# Changing a minibinder's side chains against an Agrobacterium toxin

The target is a toxin from Agrobacterium, or possibly one domain of it. Its binding site is a mostly helical surface, with a stretch of strand alongside, that mixes hydrophobic and charged side chains.

Target sequence: MRAYRLTPKAQIDLELIWDYTEKSWGVSQAEVYVQSIRKTLEGLADGSVISQSAEHIRKKYRKSLIGSHIIFFKENNNAVEVVRILHHRMDTSRL

Starting minibinder, 84 residues: MKKKKRRRFKRTLRIARYFYRKLKKEGFDAVLKDLRRFMIYYLINDDDDDDDKYIIPVLRELLELINELKKEVEKDKKKKKKKQ

Predicted starting complex, target first:
């Protein structure tokens, strides 16, 4: 089973998601939402969550929708590498 | 069970001491930022069979407490400036 890991930019993305969610709906909702992101990452790693090609944005990129966000990632034999977690309405021209 | 409870208590004290020192040195916003980072770390990287699951509630309570303390300090500053 493959592991997953977040790049530094993806970690920052997740911190911003937490901050926005906490300010809007409180700590409990931020925790629930981040837990849902974790479950999606686990599913991407073990193959139970289906993803889509994002190669129109950048070579070898894949994407998966969770809530209001899109997880952009790359795959290799050993891991799912999360490169960004962006709001689905965000400009992706400079991934 | 008793040994596991003592270990958790000692670790909880270390976490509390870390954030208390950070609050004194760097203030509320720095502590809140760090608490969010720790919370995310444990939510994303937590192992189900690890003794670390109890840390998430501890961090949640600290985050809520620090937010509340920040609000109370800001209220006290406003009352102090209103009169005299």
């Amino acid at each position: 089973m493959r592991a997953y890991r977040l790049t530094p930019k993806a970690q920052i993305d997740l911190e911003l998601i937490w901050d926005y969610t906490e300010k809007s709906w409180g700590v409990s909702q931020a925790e629930v939402y981040v837990q849902s992101i974790r479950k999606t990452l686990e599913g991407l790693a073990d193959g139970s969550v289906i993803s889509q090609s994002a190669e129109h944005i950048r070579k070898k990129y894949r994407k998966s929708l969770i809530g209001s966000h899109i997880i952009f990632f790359k795959e290799n034999n050993n891991a799912v590498e999360v490169v960004r977690i962006l709001h689905h309405r965000m400009d992706t021209s400079r991934l | 069970m008793k040994k596991k409870k003592r270990r958790r208590f000692k670790r909880t004290l270390r976490i509390a001491r870390y954030f208390y020192r950070k609050l004194k040195k760097e203030g509320f916003d720095a502590v809140l930022k760090d608490l969010r980072r720790f919370m995310i770390y444990y939510l994303i990287n937590d192992d189900d069979d690890d003794d670390d699951k109890y840390i998430i509630p501890v961090l949640r309570e600290l985050l809520e407490l620090i937010n509340e303390l920040k609000k109370e300090v800001e209220k006290d500053k406003k009352k102090k400036k209103k009169k005299q």

The structures here are models, so read every effect on binding as a prediction, not a measurement.

The binder faces the toxin with its second and third helices and the loop between them. Each trial changes the incumbent, the best binder so far, and is compared with it.

## Trial 1: Val31→Ala

Q: The binder's Val31 sits in helix 2 and makes no steady contact with the target. What does trimming it to alanine do?

A: The change is predicted to be roughly neutral, and the incumbent stays. Ala31 makes no steady target contact either, so the interface probably has little to gain or lose here.

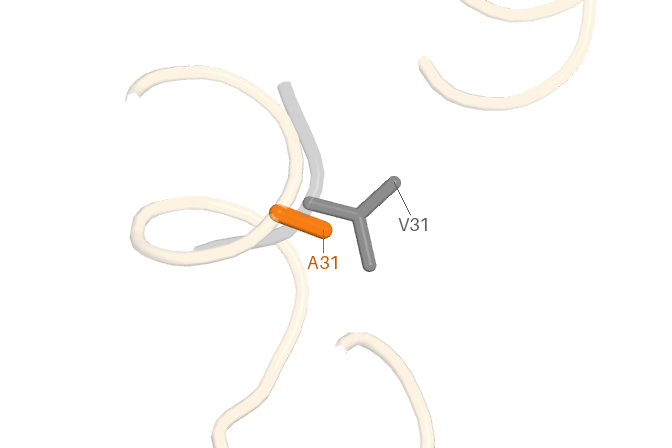
Val31→Ala, with no target residue near enough to draw; close-ups show the old side chain in gray, the new one in orange and target residues in blue. Each close-up shows one of several predicted models, with close polar atoms joined by dashes; the text follows the consensus of the predictions, so the two can differ.

## Trial 2: Arg37→Tyr

Q: Arg37, in binder helix 2, lies against the target's Glu15 and forms a salt bridge with it. How does tyrosine fare there?

A: Tyrosine is predicted to be strongly deleterious, and the model no longer places the binder with confidence. An uncharged ring cannot form a salt bridge, which may be the cause. Arg37 stays.

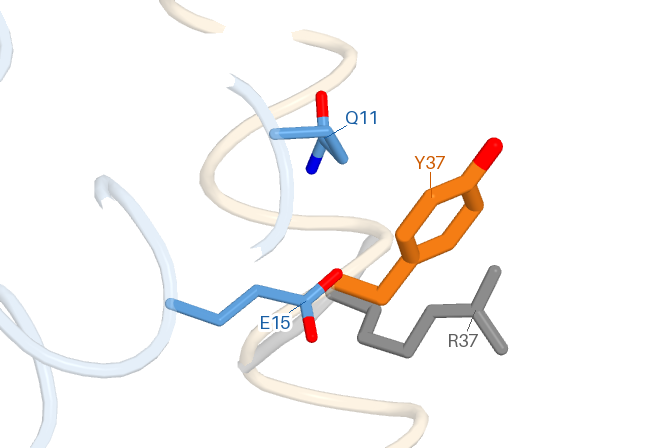
Arg37→Tyr beside the target's Gln11 and Glu15.

## Trial 3: Arg37→Tyr + Met39→Ile + Ile44→Tyr + Leu63→Val

Q: Binder Arg37 pairs with target Glu15, and binder Met39 touches target Trp18 and Glu31. The binder's Ile44 meets the target's Tyr4, Leu14, Val34 and Arg38, while its Leu63 rests on the target's Trp18 and Val27. What if all four change?

A: The set is predicted to be strongly deleterious and is dropped. No reliable binding arrangement emerges. Arg37→Tyr has a large cost by itself, so we learn little about the other three.

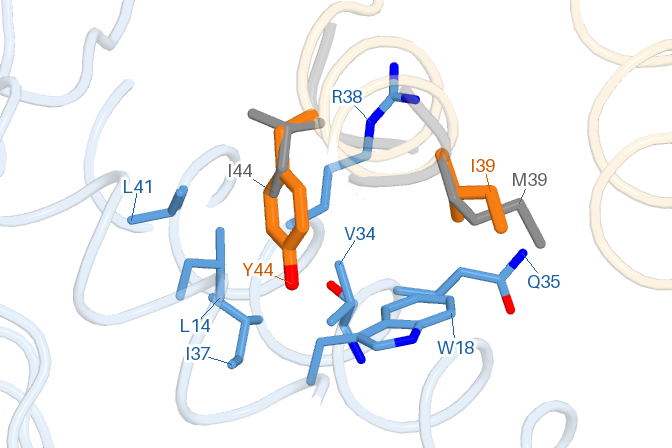
Ile44→Tyr and Met39→Ile, laid onto the earlier design's pose, near target residues including Leu14, Trp18, Val34 and Arg38.

## Trial 4: Leu63→Met

Q: Leu63, in binder helix 3, nestles against the target's Trp18 and Val27. What happens with methionine, also hydrophobic but unbranched?

A: This swap is predicted to be deleterious, so leucine remains. Met63 reaches the same target residues, but binder Met39 loses touch with target Glu31, and binder Asn67 loses its hydrogen bond to target Glu22. The longer, more flexible side chain may seat the neighboring residues less well.

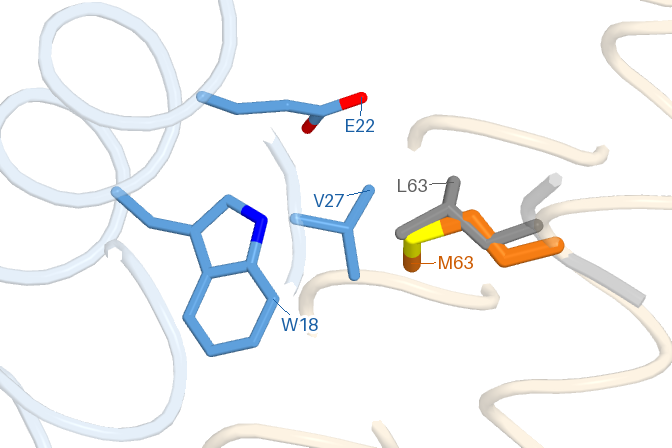
Leu63→Met with the target's Trp18, Glu22 and Val27.

## Trial 5: Arg36→Gln + Met39→Phe + Ile44→Leu + Leu63→Phe

Q: Binder Arg36 forms salt bridges with the target's Asp19 and Glu22. Like binder Met39 and Leu63, it also touches the target's Trp18, while binder Ile44 fills the space by the target's Leu14 and Val34. How does this combination do?

A: It is predicted to be highly deleterious, and the incumbent holds. The binder shifts to another pose: its Gln36 and Phe39 meet target Met90, its Phe63 meets target Thr92, and its Leu44 lies among the target's Arg58, Tyr61, Phe72 and Arg84. Lost charge and added bulk could both spoil the original fit, but no single change can be blamed.

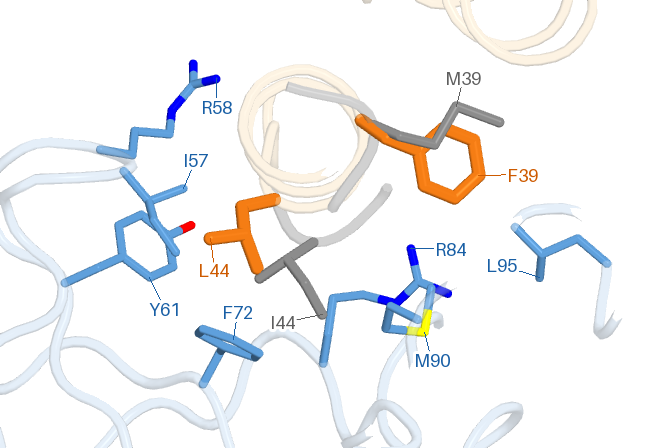
Ile44→Leu and Met39→Phe, with the old binder laid onto the new pose, near target residues including Tyr61, Phe72, Met90 and Leu95.

## Trial 6: Arg37→Asn

Q: What if the binder's Arg37, the salt-bridge partner of target Glu15, becomes a small polar asparagine?

A: The effect is predicted to be strongly deleterious, and arginine is kept. Asn37 still touches Glu15 but makes no salt bridge. Together with the tyrosine result, this suggests that contact alone is not enough and the positive charge matters.

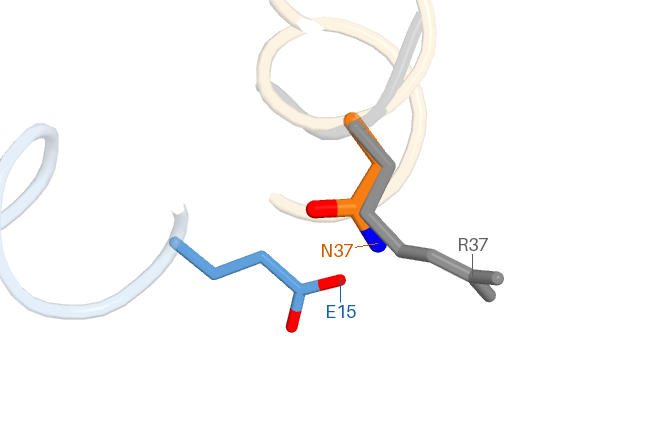
Arg37→Asn next to the target's Glu15.

## Trial 7: Arg36→Lys + Leu43→Tyr + Glu64→Phe + Asn67→His

Q: Binder Arg36 pairs with target Asp19 and Glu22, and binder Leu43 sits among target Trp18, Glu31, Val34 and Gln35. In helix 3, the binder's Glu64 touches the target's Val27, and its Asn67 hydrogen-bonds to the target's Glu22. What comes of one lysine and three rings?

A: Together they are predicted to be severely deleterious, and none is adopted. The binder's placement becomes uncertain. Tyrosine may crowd the enclosed position 43, but the four effects cannot be separated.

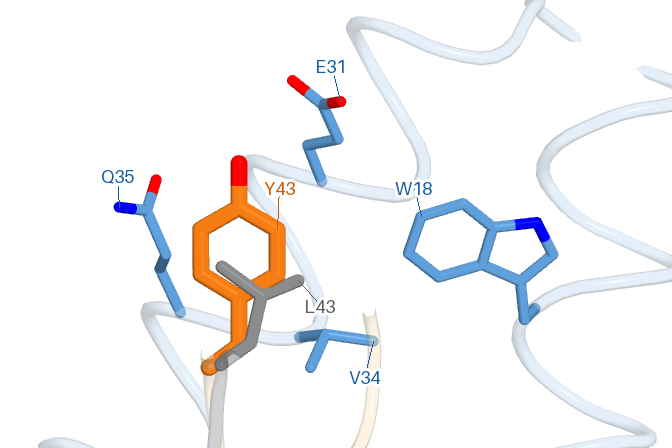
Leu43→Tyr among the target's Trp18, Glu31, Val34 and Gln35.

## Trial 8: Glu64→Ile

Q: Glu64, in binder helix 3, leans on the target's Val27. What does isoleucine do in its place?

A: Isoleucine is predicted to be beneficial, and this variant becomes the incumbent. Ile64 touches the same Val27. The likely gain is chemical matching: a hydrocarbon side chain suits valine better than a carboxylate, which prefers to stay in water.

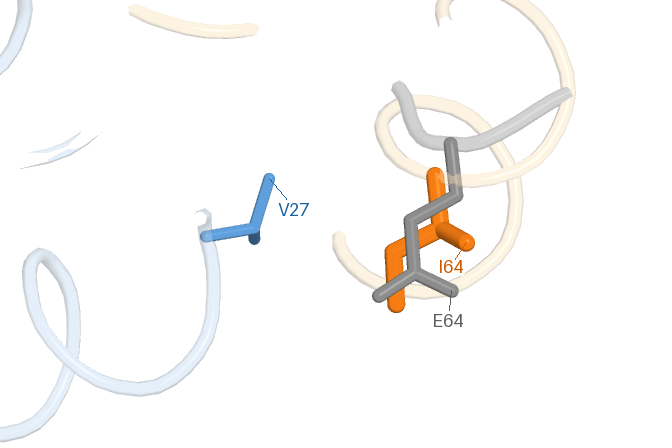
Glu64→Ile against the target's Val27.

## Trial 9: Arg37→Met + Leu43→Phe + Leu63→Ile + Ile64→Val

Q: Binder Arg37 pairs with target Glu15, and binder Leu43 lies by target Trp18 and Val34. The binder's Leu63 and Ile64 share the target's Val27. How does a set of hydrophobic replacements fare?

A: This set is predicted to be strongly deleterious, so the incumbent stands. The model finds no convincing way to dock it. Losing the charge at position 37 could be enough, given the earlier trials, though the other changes may contribute.

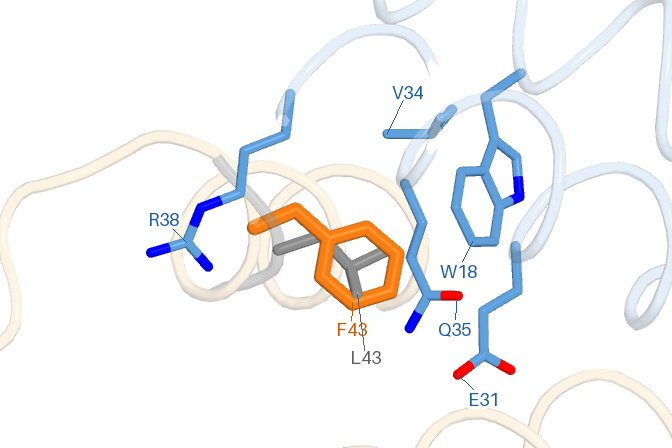
Leu43→Phe with the target's Trp18, Glu31, Val34, Gln35 and Arg38.

## Trial 10: Arg37→Glu

Q: The binder's Arg37 presents a positive charge to the target's Glu15. What follows from reversing it?

A: Reversal is predicted to be highly deleterious and is not kept. No dependable pose remains. Glutamate probably both removes the attraction to Glu15 and replaces it with repulsion.

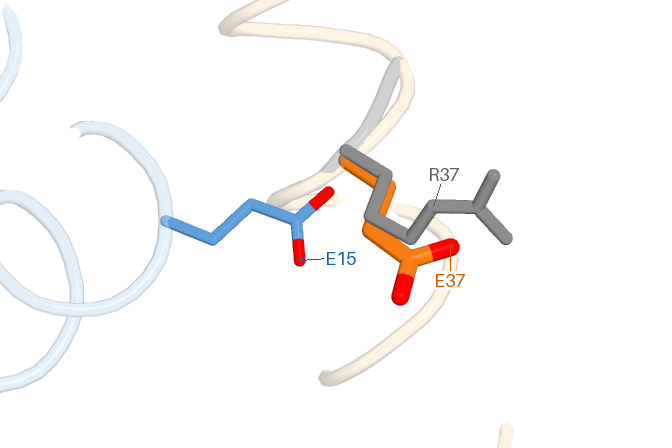
Arg37→Glu by the target's Glu15.

## Trial 11: Asn67→Tyr

Q: Asn67, in binder helix 3, hydrogen-bonds to the target's Glu22. How does the larger tyrosine, also a hydrogen-bond donor, compare?

A: Tyrosine here is predicted to be deleterious, and Asn67 stays. Tyr67 keeps a hydrogen bond to Glu22 and adds packing against the target's Glu22 and Val27. These contacts do not explain the result, a reminder that touching more of the target need not make a better design.

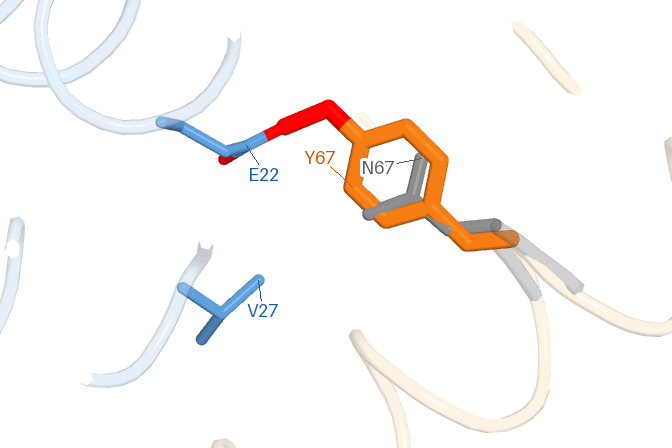
Asn67→Tyr near the target's Glu22 and Val27.

## Trial 12: Arg37→Tyr

Q: The incumbent now carries Ile64, and its Arg37 still pairs with target Glu15. What does tyrosine at position 37 do in this background?

A: Once more, it is predicted to be strongly deleterious, and Arg37 remains. Tyr37 only grazes the target's Gln11 and Glu15. The improvement in helix 3 apparently cannot make up for the missing salt bridge.

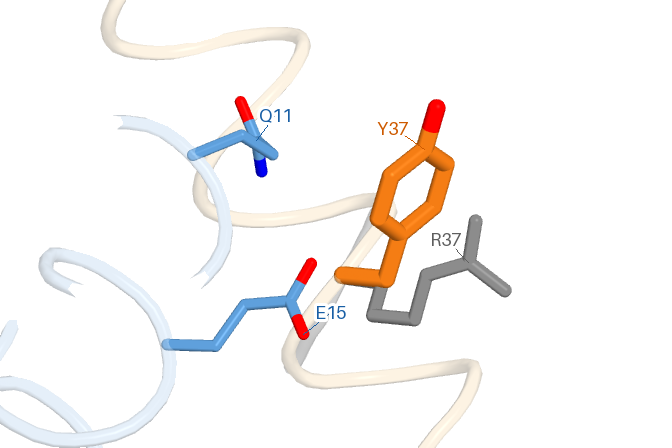
Arg37→Tyr with the target's Gln11 and Glu15.

## Trial 13: Leu43→Ile

Q: Leu43, in binder helix 2, is surrounded by the target's Trp18, Glu31, Val34 and Gln35, with a backbone hydrogen bond to the target's Arg38. What does its isomer do?

A: The change is predicted to be beneficial, and Ile43 joins Ile64 in the new incumbent. It keeps all of leucine's contacts. Nearby, binder Asp46 gains a salt bridge with target Arg38, while binder Ile44 loses contact with target Val34. Isoleucine branches closer to the backbone, which may settle this end of the helix into a better fit.

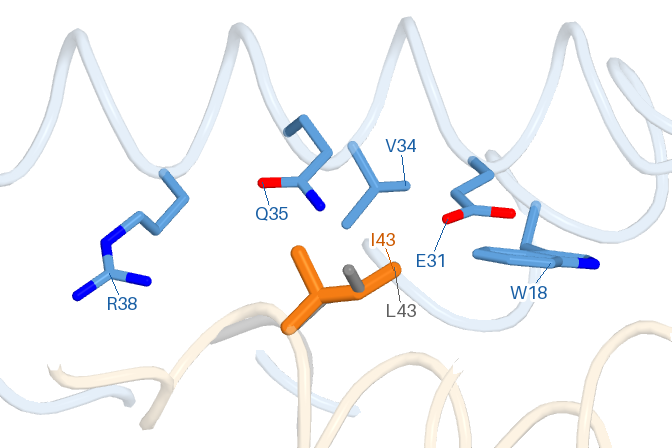
Leu43→Ile amid the target's Trp18, Glu31, Val34, Gln35 and Arg38.

## Trial 14: Asp46→Gly

Q: Asp46, in the binder's loop, holds the target's Arg38 by a backbone hydrogen bond and a salt bridge. What happens without its side chain?

A: Removing it is predicted to be about neutral, leaving the incumbent as it is. Gly46 keeps the backbone bond. Binder Asp48 takes over the salt bridge, though it comes near the like-charged target Glu42, and binder Ile44 regains target Val34. These shifts may roughly cancel, helped by the loop's spare aspartates.

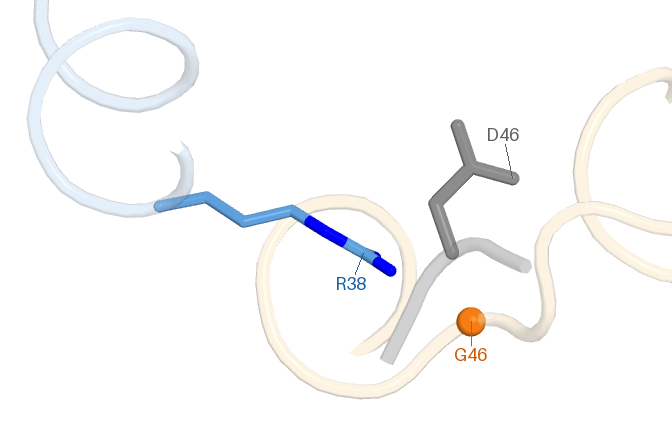
Asp46→Gly beside the target's Arg38.

## Trial 15: Leu63→Gln

Q: The binder's Leu63 covers the target's Trp18 and Val27, close to its Glu22. How does polar glutamine do here?

A: Glutamine is predicted to be strongly deleterious, so Leu63 stays. Gln63 hydrogen-bonds to Glu22 and still touches Val27, but leaves Trp18, and binder Ile64 loses Val27. The new bond seems a poor trade for hydrophobic packing. Since methionine also falls short, leucine's shape probably matters too.

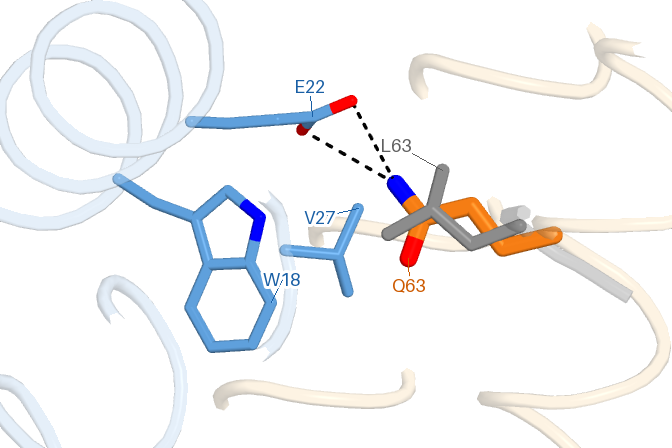
Leu63→Gln with the target's Trp18, Glu22 and Val27.

## Trial 16: Arg36→His + Met39→Val + Ile40→Trp + Leu63→Tyr

Q: All four of these binder residues touch the target's Trp18. Arg36 also pairs with target Asp19 and Glu22, and Ile40 reaches target Leu14 and Glu15. What does reshaping the whole group do?

A: The combination is predicted to be severely deleterious and is discarded. The model cannot settle on a pose. Large rings may crowd Trp18, and mostly uncharged histidine is a weak substitute for arginine, but neither explanation is tested alone.

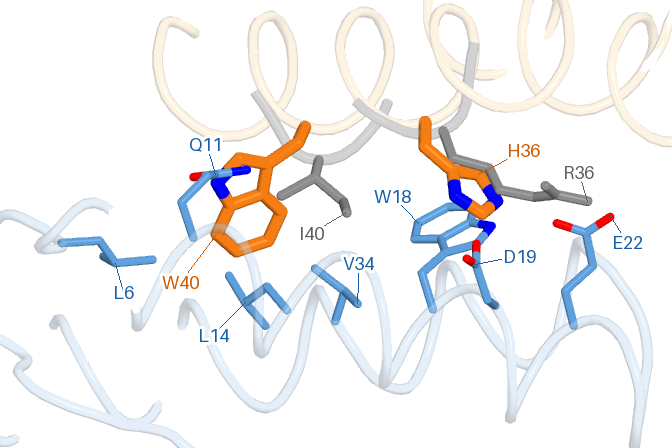
Ile40→Trp and Arg36→His, laid onto the earlier design's pose, near target residues including Leu14, Trp18, Asp19 and Glu22.

## Trial 17: Arg11→Leu + Ala16→Ile + Phe38→Gln + Asp46→Gly

Q: The binder's Arg11 and Ala16, in helix 1, and its Phe38, in helix 2, have no steady target contacts. Its Asp46 grips the target's Arg38. What do these changes do together?

A: They are predicted to be beneficial, and all four are carried forward. Leu11, Ile16 and Gln38 still make no steady target contact. Gly46 keeps the backbone bond to Arg38, while binder Ile44 regains target Val34 and adds its own backbone bond to Arg38. Asp46→Gly is about neutral alone, so the others probably contribute, perhaps through the binder's own fold, but none can be singled out.

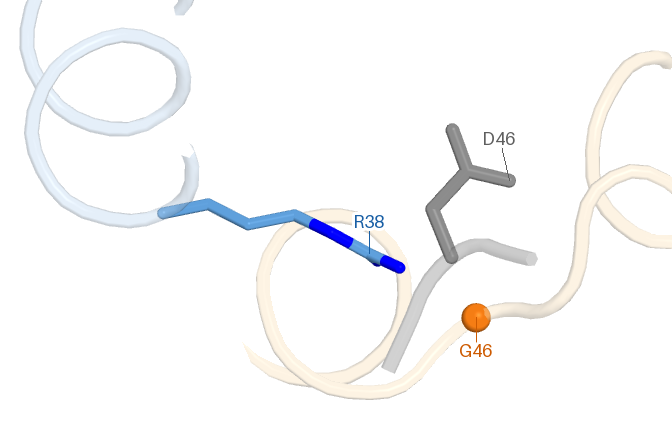
Asp46→Gly next to the target's Arg38.

## The resulting design

The best design overall carries Arg11→Leu + Ala16→Ile + Phe38→Gln + Leu43→Ile + Asp46→Gly + Glu64→Ile. It is predicted to be a large improvement on the start, with a confidently modeled interface.

Final sequence: MKKKKRRRFKLTLRIIRYFYRKLKKEGFDAVLKDLRRQMIYYIINGDDDDDDKYIIPVLRELLILINELKKEVEKDKKKKKKKQ

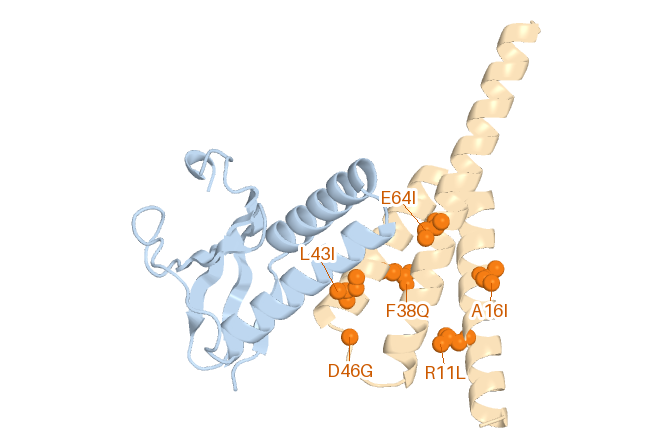
The whole final complex, with the target in pale blue, the binder in pale orange and side chains that differ from the start as orange spheres.

## What this target wants from a binder

The predictions favor aliphatic side chains over the target's Leu14, Trp18, Val27 and Val34. Binder Met39, Ile40, Ile43, Ile44, Leu63 and Ile64 provide them. Single changes support isoleucine at 43 and 64 and leucine at 63; positions 39, 40 and 44 are changed only in combinations.

Around that patch, the models favor positive charge facing the target's acidic residues. The evidence is clearest for binder Arg37 opposite target Glu15. Binder Arg36 also pairs with target Asp19 and Glu22, and binder Arg60 with target Glu31, though neither is tested alone. Binder Asn67 supplies a compact hydrogen-bond partner for target Glu22. The binder's backbone at 43, 44 and 46 holds the target's Arg38, and position 46 appears to need no side chain.

The predictions argue against losing or reversing the charge at binder position 37, using glutamine or methionine at 63, and placing tyrosine at 67. Every variant that adds an aromatic ring at the interface fares worse, although most carry other changes too.